Scientist: What surface does this 67-residue minibinder cover on its target, the medium/long-chain acyl-CoA thioesterase YigI from Gammaproteobacteria?

The target sequence is: MPKMNTQTILTKVSEFMNTQVPFQALLGLEITEFNPARGEIRFKWQEQLMGNVPQRMLHGGVTATALDTAGGLVAIAGMVDRLESPTEAYLMERLSRCGTIDLRVDYLRPGRGTEFIASATIIRSGNKVAVARMELHNEEGTHIAFGTGTYLVG

The starting binder is: DLEGVSEDGREIAIAQVEFQKLQYEEEGLDPDDPSISVSVPLLDEDGEVLRRVEFNSFDAALEFLNQ

Colleague: It covers a set of strands and adjoining loops, where hydrophobic side chains lie among charged ones. The binder's first helix runs past target R124, R133, R104 and F146, while its strands meet target I101 and D102. Every residue we number above 100 is the target's. All the structures and outcomes here are computed predictions, and none has been verified by measurement.

Scientist: If E45K+G47A were made in the starting binder, would binding suffer?

Colleague: No, binding is predicted to improve, so this candidate becomes the working design. Both positions lie in a binder loop. K45 only grazes target K128, as the glutamate did, but the new methyl group of A47 rests against that lysine. Elsewhere, binder Q16 and Q23 gain hydrogen bonds to target T150 and the G147 backbone, and E26 gains a salt bridge to R133, though binder D46 loses its bridge to K128. The binder may be settling differently, and neither substitution can take sole credit.

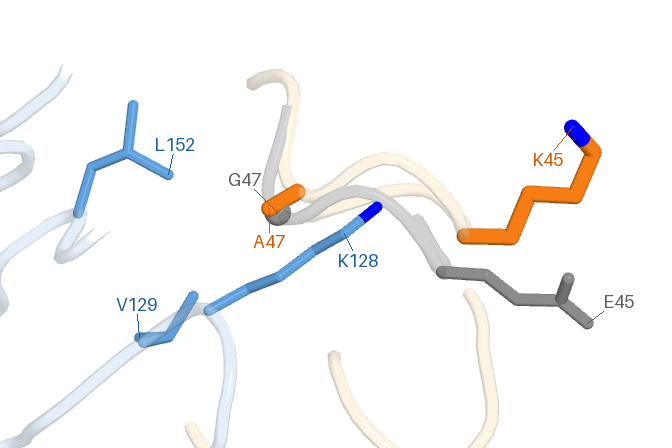
G47A and E45K near target K128, V129 and L152, with old side chains gray, new ones orange and target residues blue. In every panel, a dashed line is a polar contact in that particular model; the description keeps to bonds found in a majority of the models.

Scientist: Would A15V+Y24K bind any differently from the working design?

Colleague: Yes, far more weakly in the prediction. In the first helix, V15 adds contact with target I123. Y24, however, hydrogen-bonds to target R104 and D106 and lies against F146. Lysine pairs with D106 but gives up the aromatic contact and puts a positive charge beside R104, plausibly a poor trade.

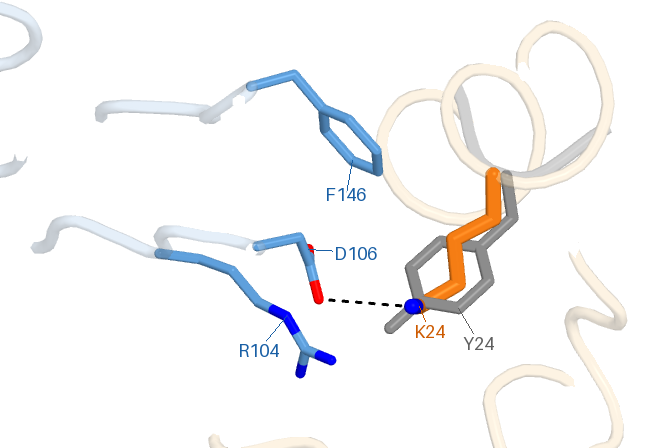
Y24K with target R104, D106 and F146.

Scientist: Is binding preserved, improved or reduced following E26R+V38D?

Colleague: Greatly reduced, as modelled. Reversing the charge at helix position 26 turns a salt bridge with target R133 into a close approach of like charges, and binder Q23 loses its bond to the target backbone. New salt bridges, including R26 to target E135 and D38, on the first strand, to R104, apparently do not compensate.

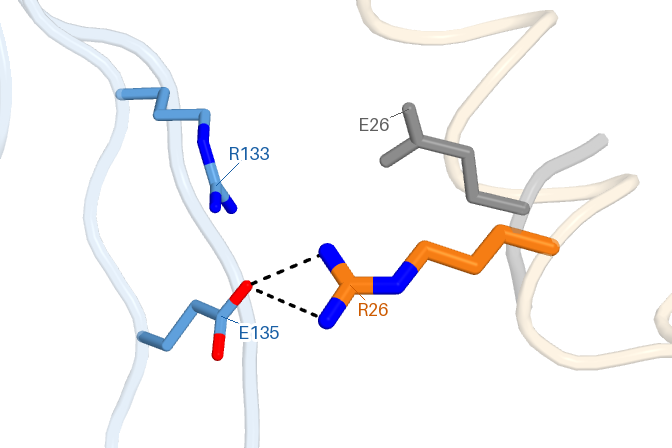
E26R with target R133 and E135.

Scientist: Should Q16L+V38E be avoided?

Colleague: Yes, predicted binding drops sharply. Leucine at helix position 16 exchanges a hydrogen bond to target T150 for hydrophobic contact with V131. E38 pairs with target R104, which the valine hardly reaches, but also sits near the negative D106. Either the lost bond or the repulsion could be responsible.

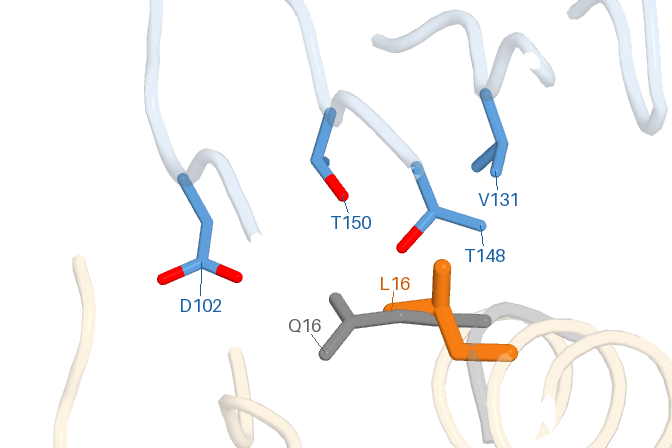
Q16L with target D102, V131, T148 and T150.

Scientist: Which better describes A15Y+E27S, a stronger binder than the working design or a weaker one?

Colleague: A much weaker one, by prediction. Tyrosine lies against target R124, as alanine does. At the helix's far end, serine still meets target L108 and F146 but lacks the glutamate's hydrogen bond to H143, and binder Q20 loses its bond to T148. Those missing bonds may account for the decline.

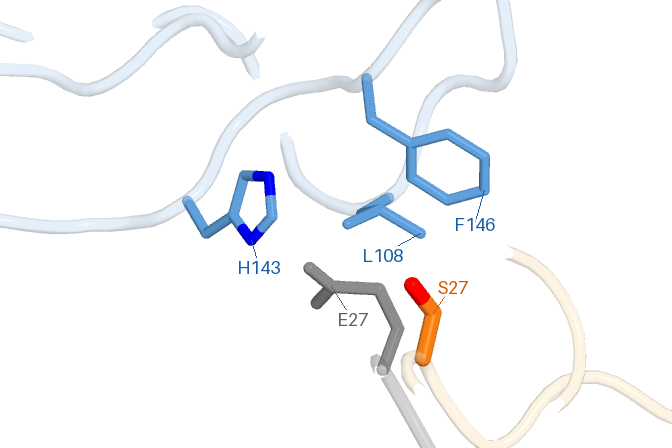
E27S with target L108, H143 and F146.

Scientist: Relative to the working design, is I12Q+A15Q a tighter or a looser binder?

Colleague: It is expected to be far looser. Both helix positions stay against target R124, Q15 adds a hydrogen bond to it, and Q12 also reaches V131, so the contacts do not explain the result. One possibility is that polar amides cost more to remove from water than the nonpolar groups they replace.

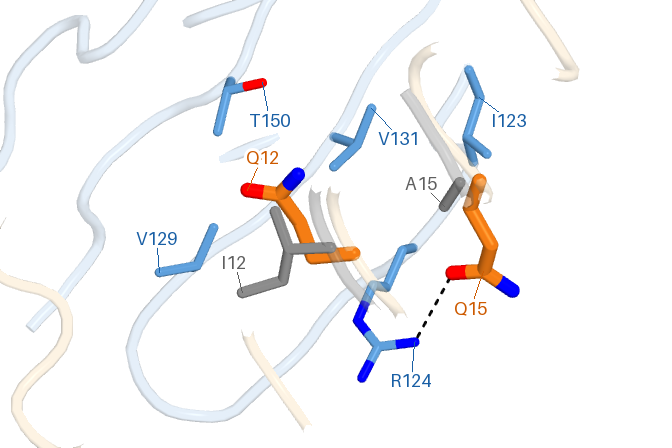
I12Q and A15Q with target I123, R124, V129, V131 and T150.

Scientist: If E27Y+V38T were made, would binding suffer?

Colleague: Yes, severely, according to the prediction. The candidate cannot be placed reliably on the target, so its contacts are unknown. Tyrosine replaces the carboxylate that bonds to target H143 with a bulky ring, while threonine makes the strand near R104 more polar. Their effects cannot be separated.

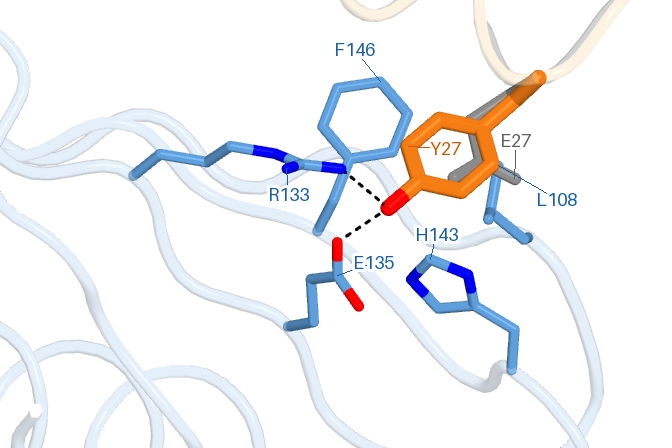
E27Y with target L108, R133, E135, H143 and F146.

Scientist: Would L29F+F58H leave the binder binding any differently?

Colleague: Yes, computed binding is far weaker. In the working design, loop residue L29 rests on target L108 and F146, and F58 in the second helix leans on R104. This candidate enlarges the first and makes the second smaller and more polar, but it has no dependable bound arrangement to show what goes amiss.

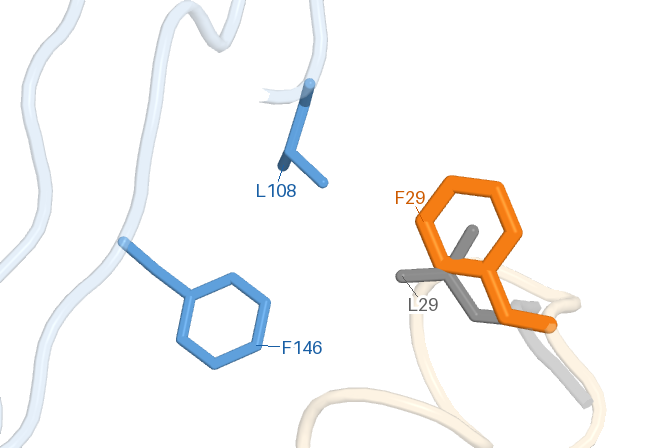
L29F with target L108 and F146.

Scientist: Does A15S+E27R preserve, improve or reduce binding?

Colleague: It is predicted to reduce it greatly, and again the binder's placement is uncertain. Serine puts a hydroxyl where alanine meets target R124. Arginine replaces the acidic partner of target H143 with a long, positive side chain, which might disrupt that hydrogen bond.

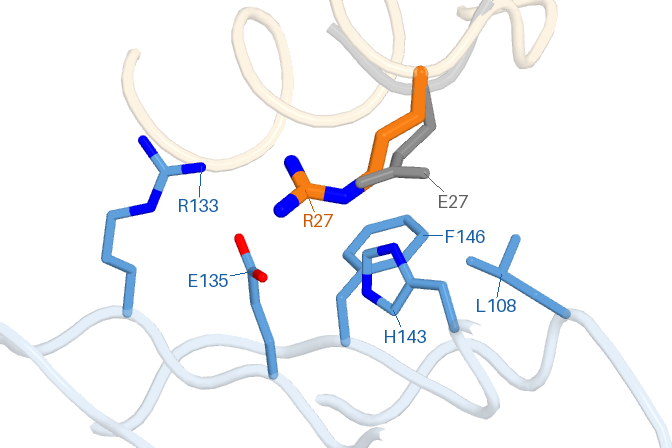
E27R laid onto the earlier design's pose, with target L108, R133, E135, H143 and F146.

Scientist: Is Y24R+E26L a pair to avoid?

Colleague: Yes, expected binding falls steeply. With no trustworthy complex, we can only reason from the old contacts. Arginine would remove the ring against target F146 and bring positive charge toward R104, while leucine cannot keep the salt bridge to R133.

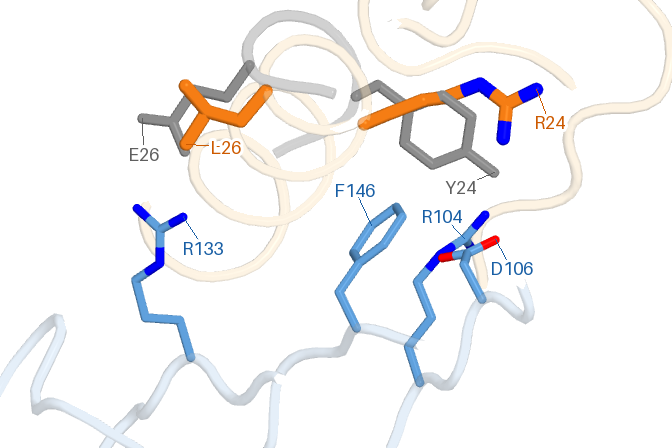
Y24R and E26L laid onto the earlier design's pose, with target R104, D106, R133 and F146.

Scientist: Is F19E+L29F better described as a stronger binder or a weaker one?

Colleague: A much stronger one in the prediction, and it becomes the working design, retaining E45K+G47A. Midway along the first helix, F19 touches only target I123. Glutamate keeps that contact, also lies against R133 and T148, and forms a salt bridge with R133. That seems to suit a site offering both a hydrophobic surface for its methylene groups and a positive charge for its tip. F29 covers target L108 and F146, as leucine does, and binder Q23 settles against G147.

Scientist: What does that say about the earlier candidate containing L29F?

Colleague: It suggests phenylalanine is acceptable there, at least alongside E19, which casts suspicion on F58H. Yet binder F58 loses its contact with target R104 here too, so that contact seems dispensable. None of these substitutions appears alone, which leaves the credit unresolved.

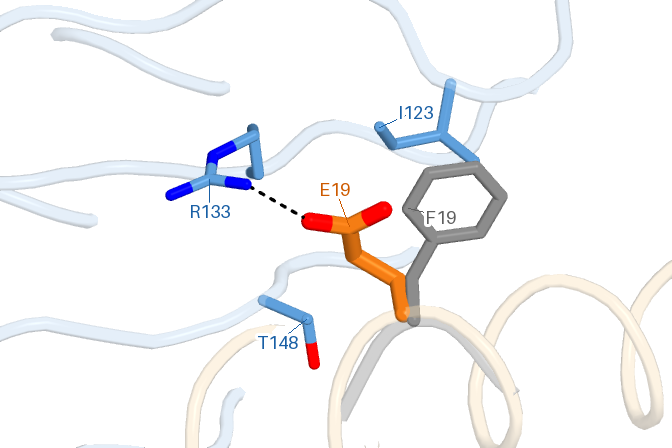
F19E with target I123, R133 and T148.

Scientist: Against this new working design, is L22Q+Y24D tighter or looser?

Colleague: Far looser, as computed. Helix position 22 only brushes target R133 with either side chain. D24 pairs with target R104 but brings like charge near D106 and gives up F146, and binder S37 loses its backbone hydrogen bond to R104. This mirrors Y24K. With opposite charges side by side on the target, either charge on the binder probably meets some repulsion, whereas neutral tyrosine bonds to both.

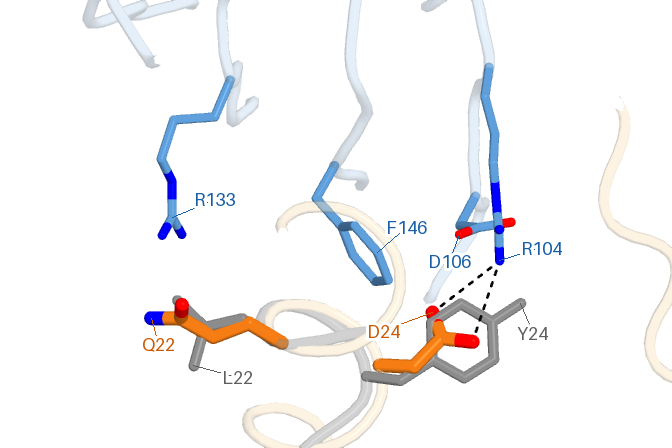
Y24D and L22Q with target R104, D106, R133 and F146.

Scientist: Would binding suffer with E27I+D46L?

Colleague: Yes, the predicted loss is large, and no reliable bound position emerges. An isoleucine side chain cannot hydrogen-bond to target H143, and leucine removes a negative charge from the loop near K128, although D46 hardly meets that lysine. Either could contribute.

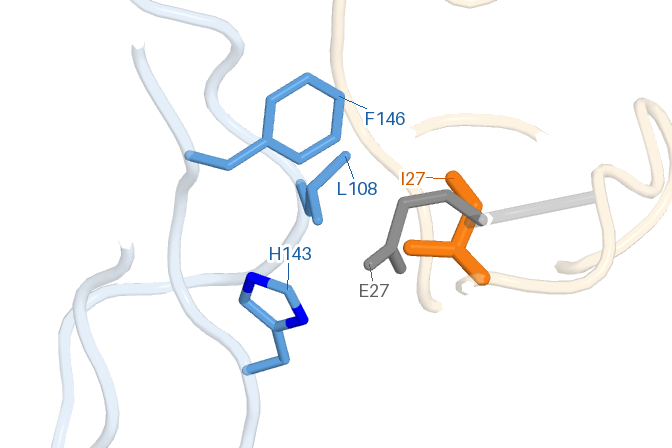
E27I with target L108, H143 and F146.

Scientist: Would D8E+E27D bind any differently from the working design?

Colleague: Yes, more weakly in the model, though this is a plain decline rather than a steep one. At opposite ends of the first helix, E8 keeps the salt bridge to target R124, and D27 keeps the contacts with L108, F146 and H143. The contacts offer no explanation, though changing an acid's length might worsen the geometry of the same interactions.

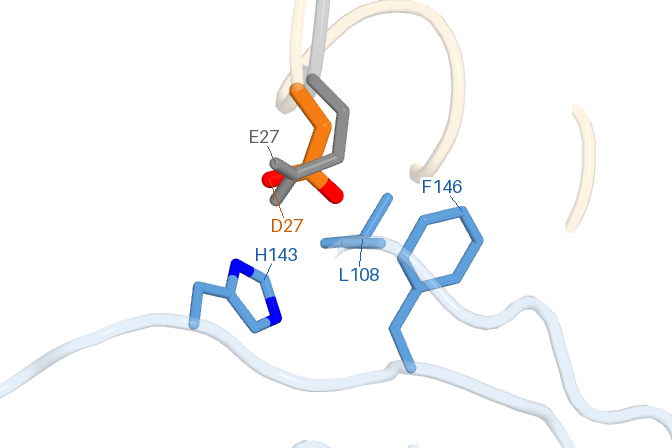
E27D with target L108, H143 and F146.

Scientist: Following D8E+F29G, is binding preserved, improved or reduced?

Colleague: Sharply reduced, by prediction. E8 now leaves target R124 and bonds to the backbone of N127 and K128. Glycine has no side chain to cover L108 and F146, and it makes no lasting contact. Binder Y24 also loses its hydrogen bonds to R104 and D106. Removing the ring may unseat this end of the interface, although D8E could share the blame.

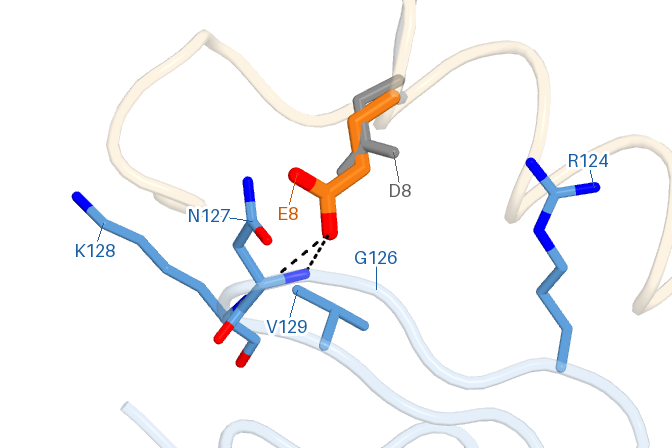
D8E with target R124, G126, N127, K128 and V129.

Scientist: Should Q20L+R52E be avoided?

Colleague: Yes, modelled binding drops greatly. Leucine in the first helix still touches target R104 but loses the glutamine's hydrogen bond to T148. On the second strand, R52 bonds to the backbone of target I101 and pairs with D102. Glutamate does neither and sets negative charge beside D102, so both substitutions plausibly hurt.

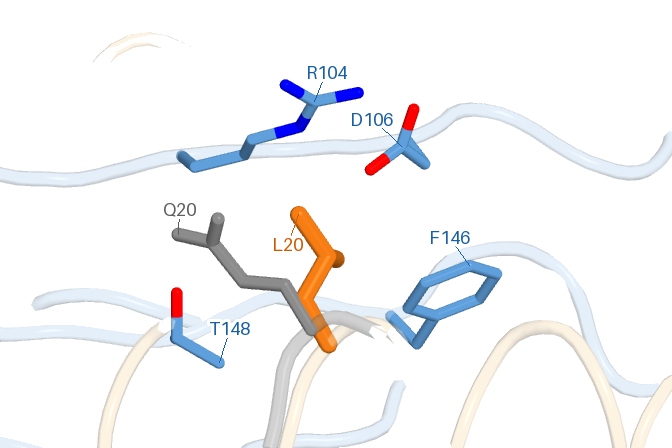
Q20L with target R104, D106, F146 and T148.

Scientist: Which design comes out best overall?

Colleague: The one carrying F19E+L29F+E45K+G47A. It is predicted to bind far better than the start, with a confidently modelled interface.

Its sequence is: DLEGVSEDGREIAIAQVEEQKLQYEEEGFDPDDPSISVSVPLLDKDAEVLRRVEFNSFDAALEFLNQ

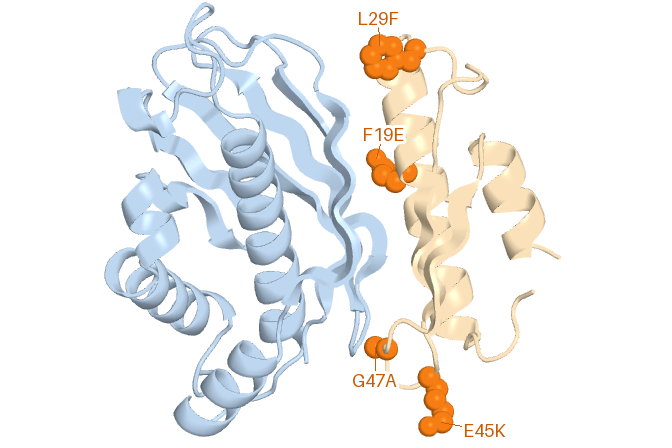
The whole final complex, with the target pale blue, the binder pale orange and side chains that differ from the start as orange spheres.

Scientist: So what does this target want from a binder?

Colleague: The predictions favor a first helix that matches the target's alternating charged and hydrophobic patches. That means acids at binder positions 8 and 11 for target R124, nonpolar I12 and A15 beside them, and glutamates at 19 and 26 for target R133. Binder Q16, Q20 and Q23 supply hydrogen bonds to target T150, T148 and the G147 backbone. Binder Y24 spans target R104, D106 and F146, while E27 bonds to H143 and joins F29 in covering L108 and F146. Farther along the binder, P41 and L43 provide nonpolar cover for target I101, A47 meets K128, and positive R52 pairs with D102.

The predictions disfavor candidates that put a charge at binder position 24, reverse the charge at 26 or 52, remove the side chain at 29, or replace A15, E27 or V38. Because the substitutions come in pairs, these preferences for single positions are inferences. A new salt bridge appears most useful when it leaves the surrounding hydrogen bonds intact and brings no like charges together.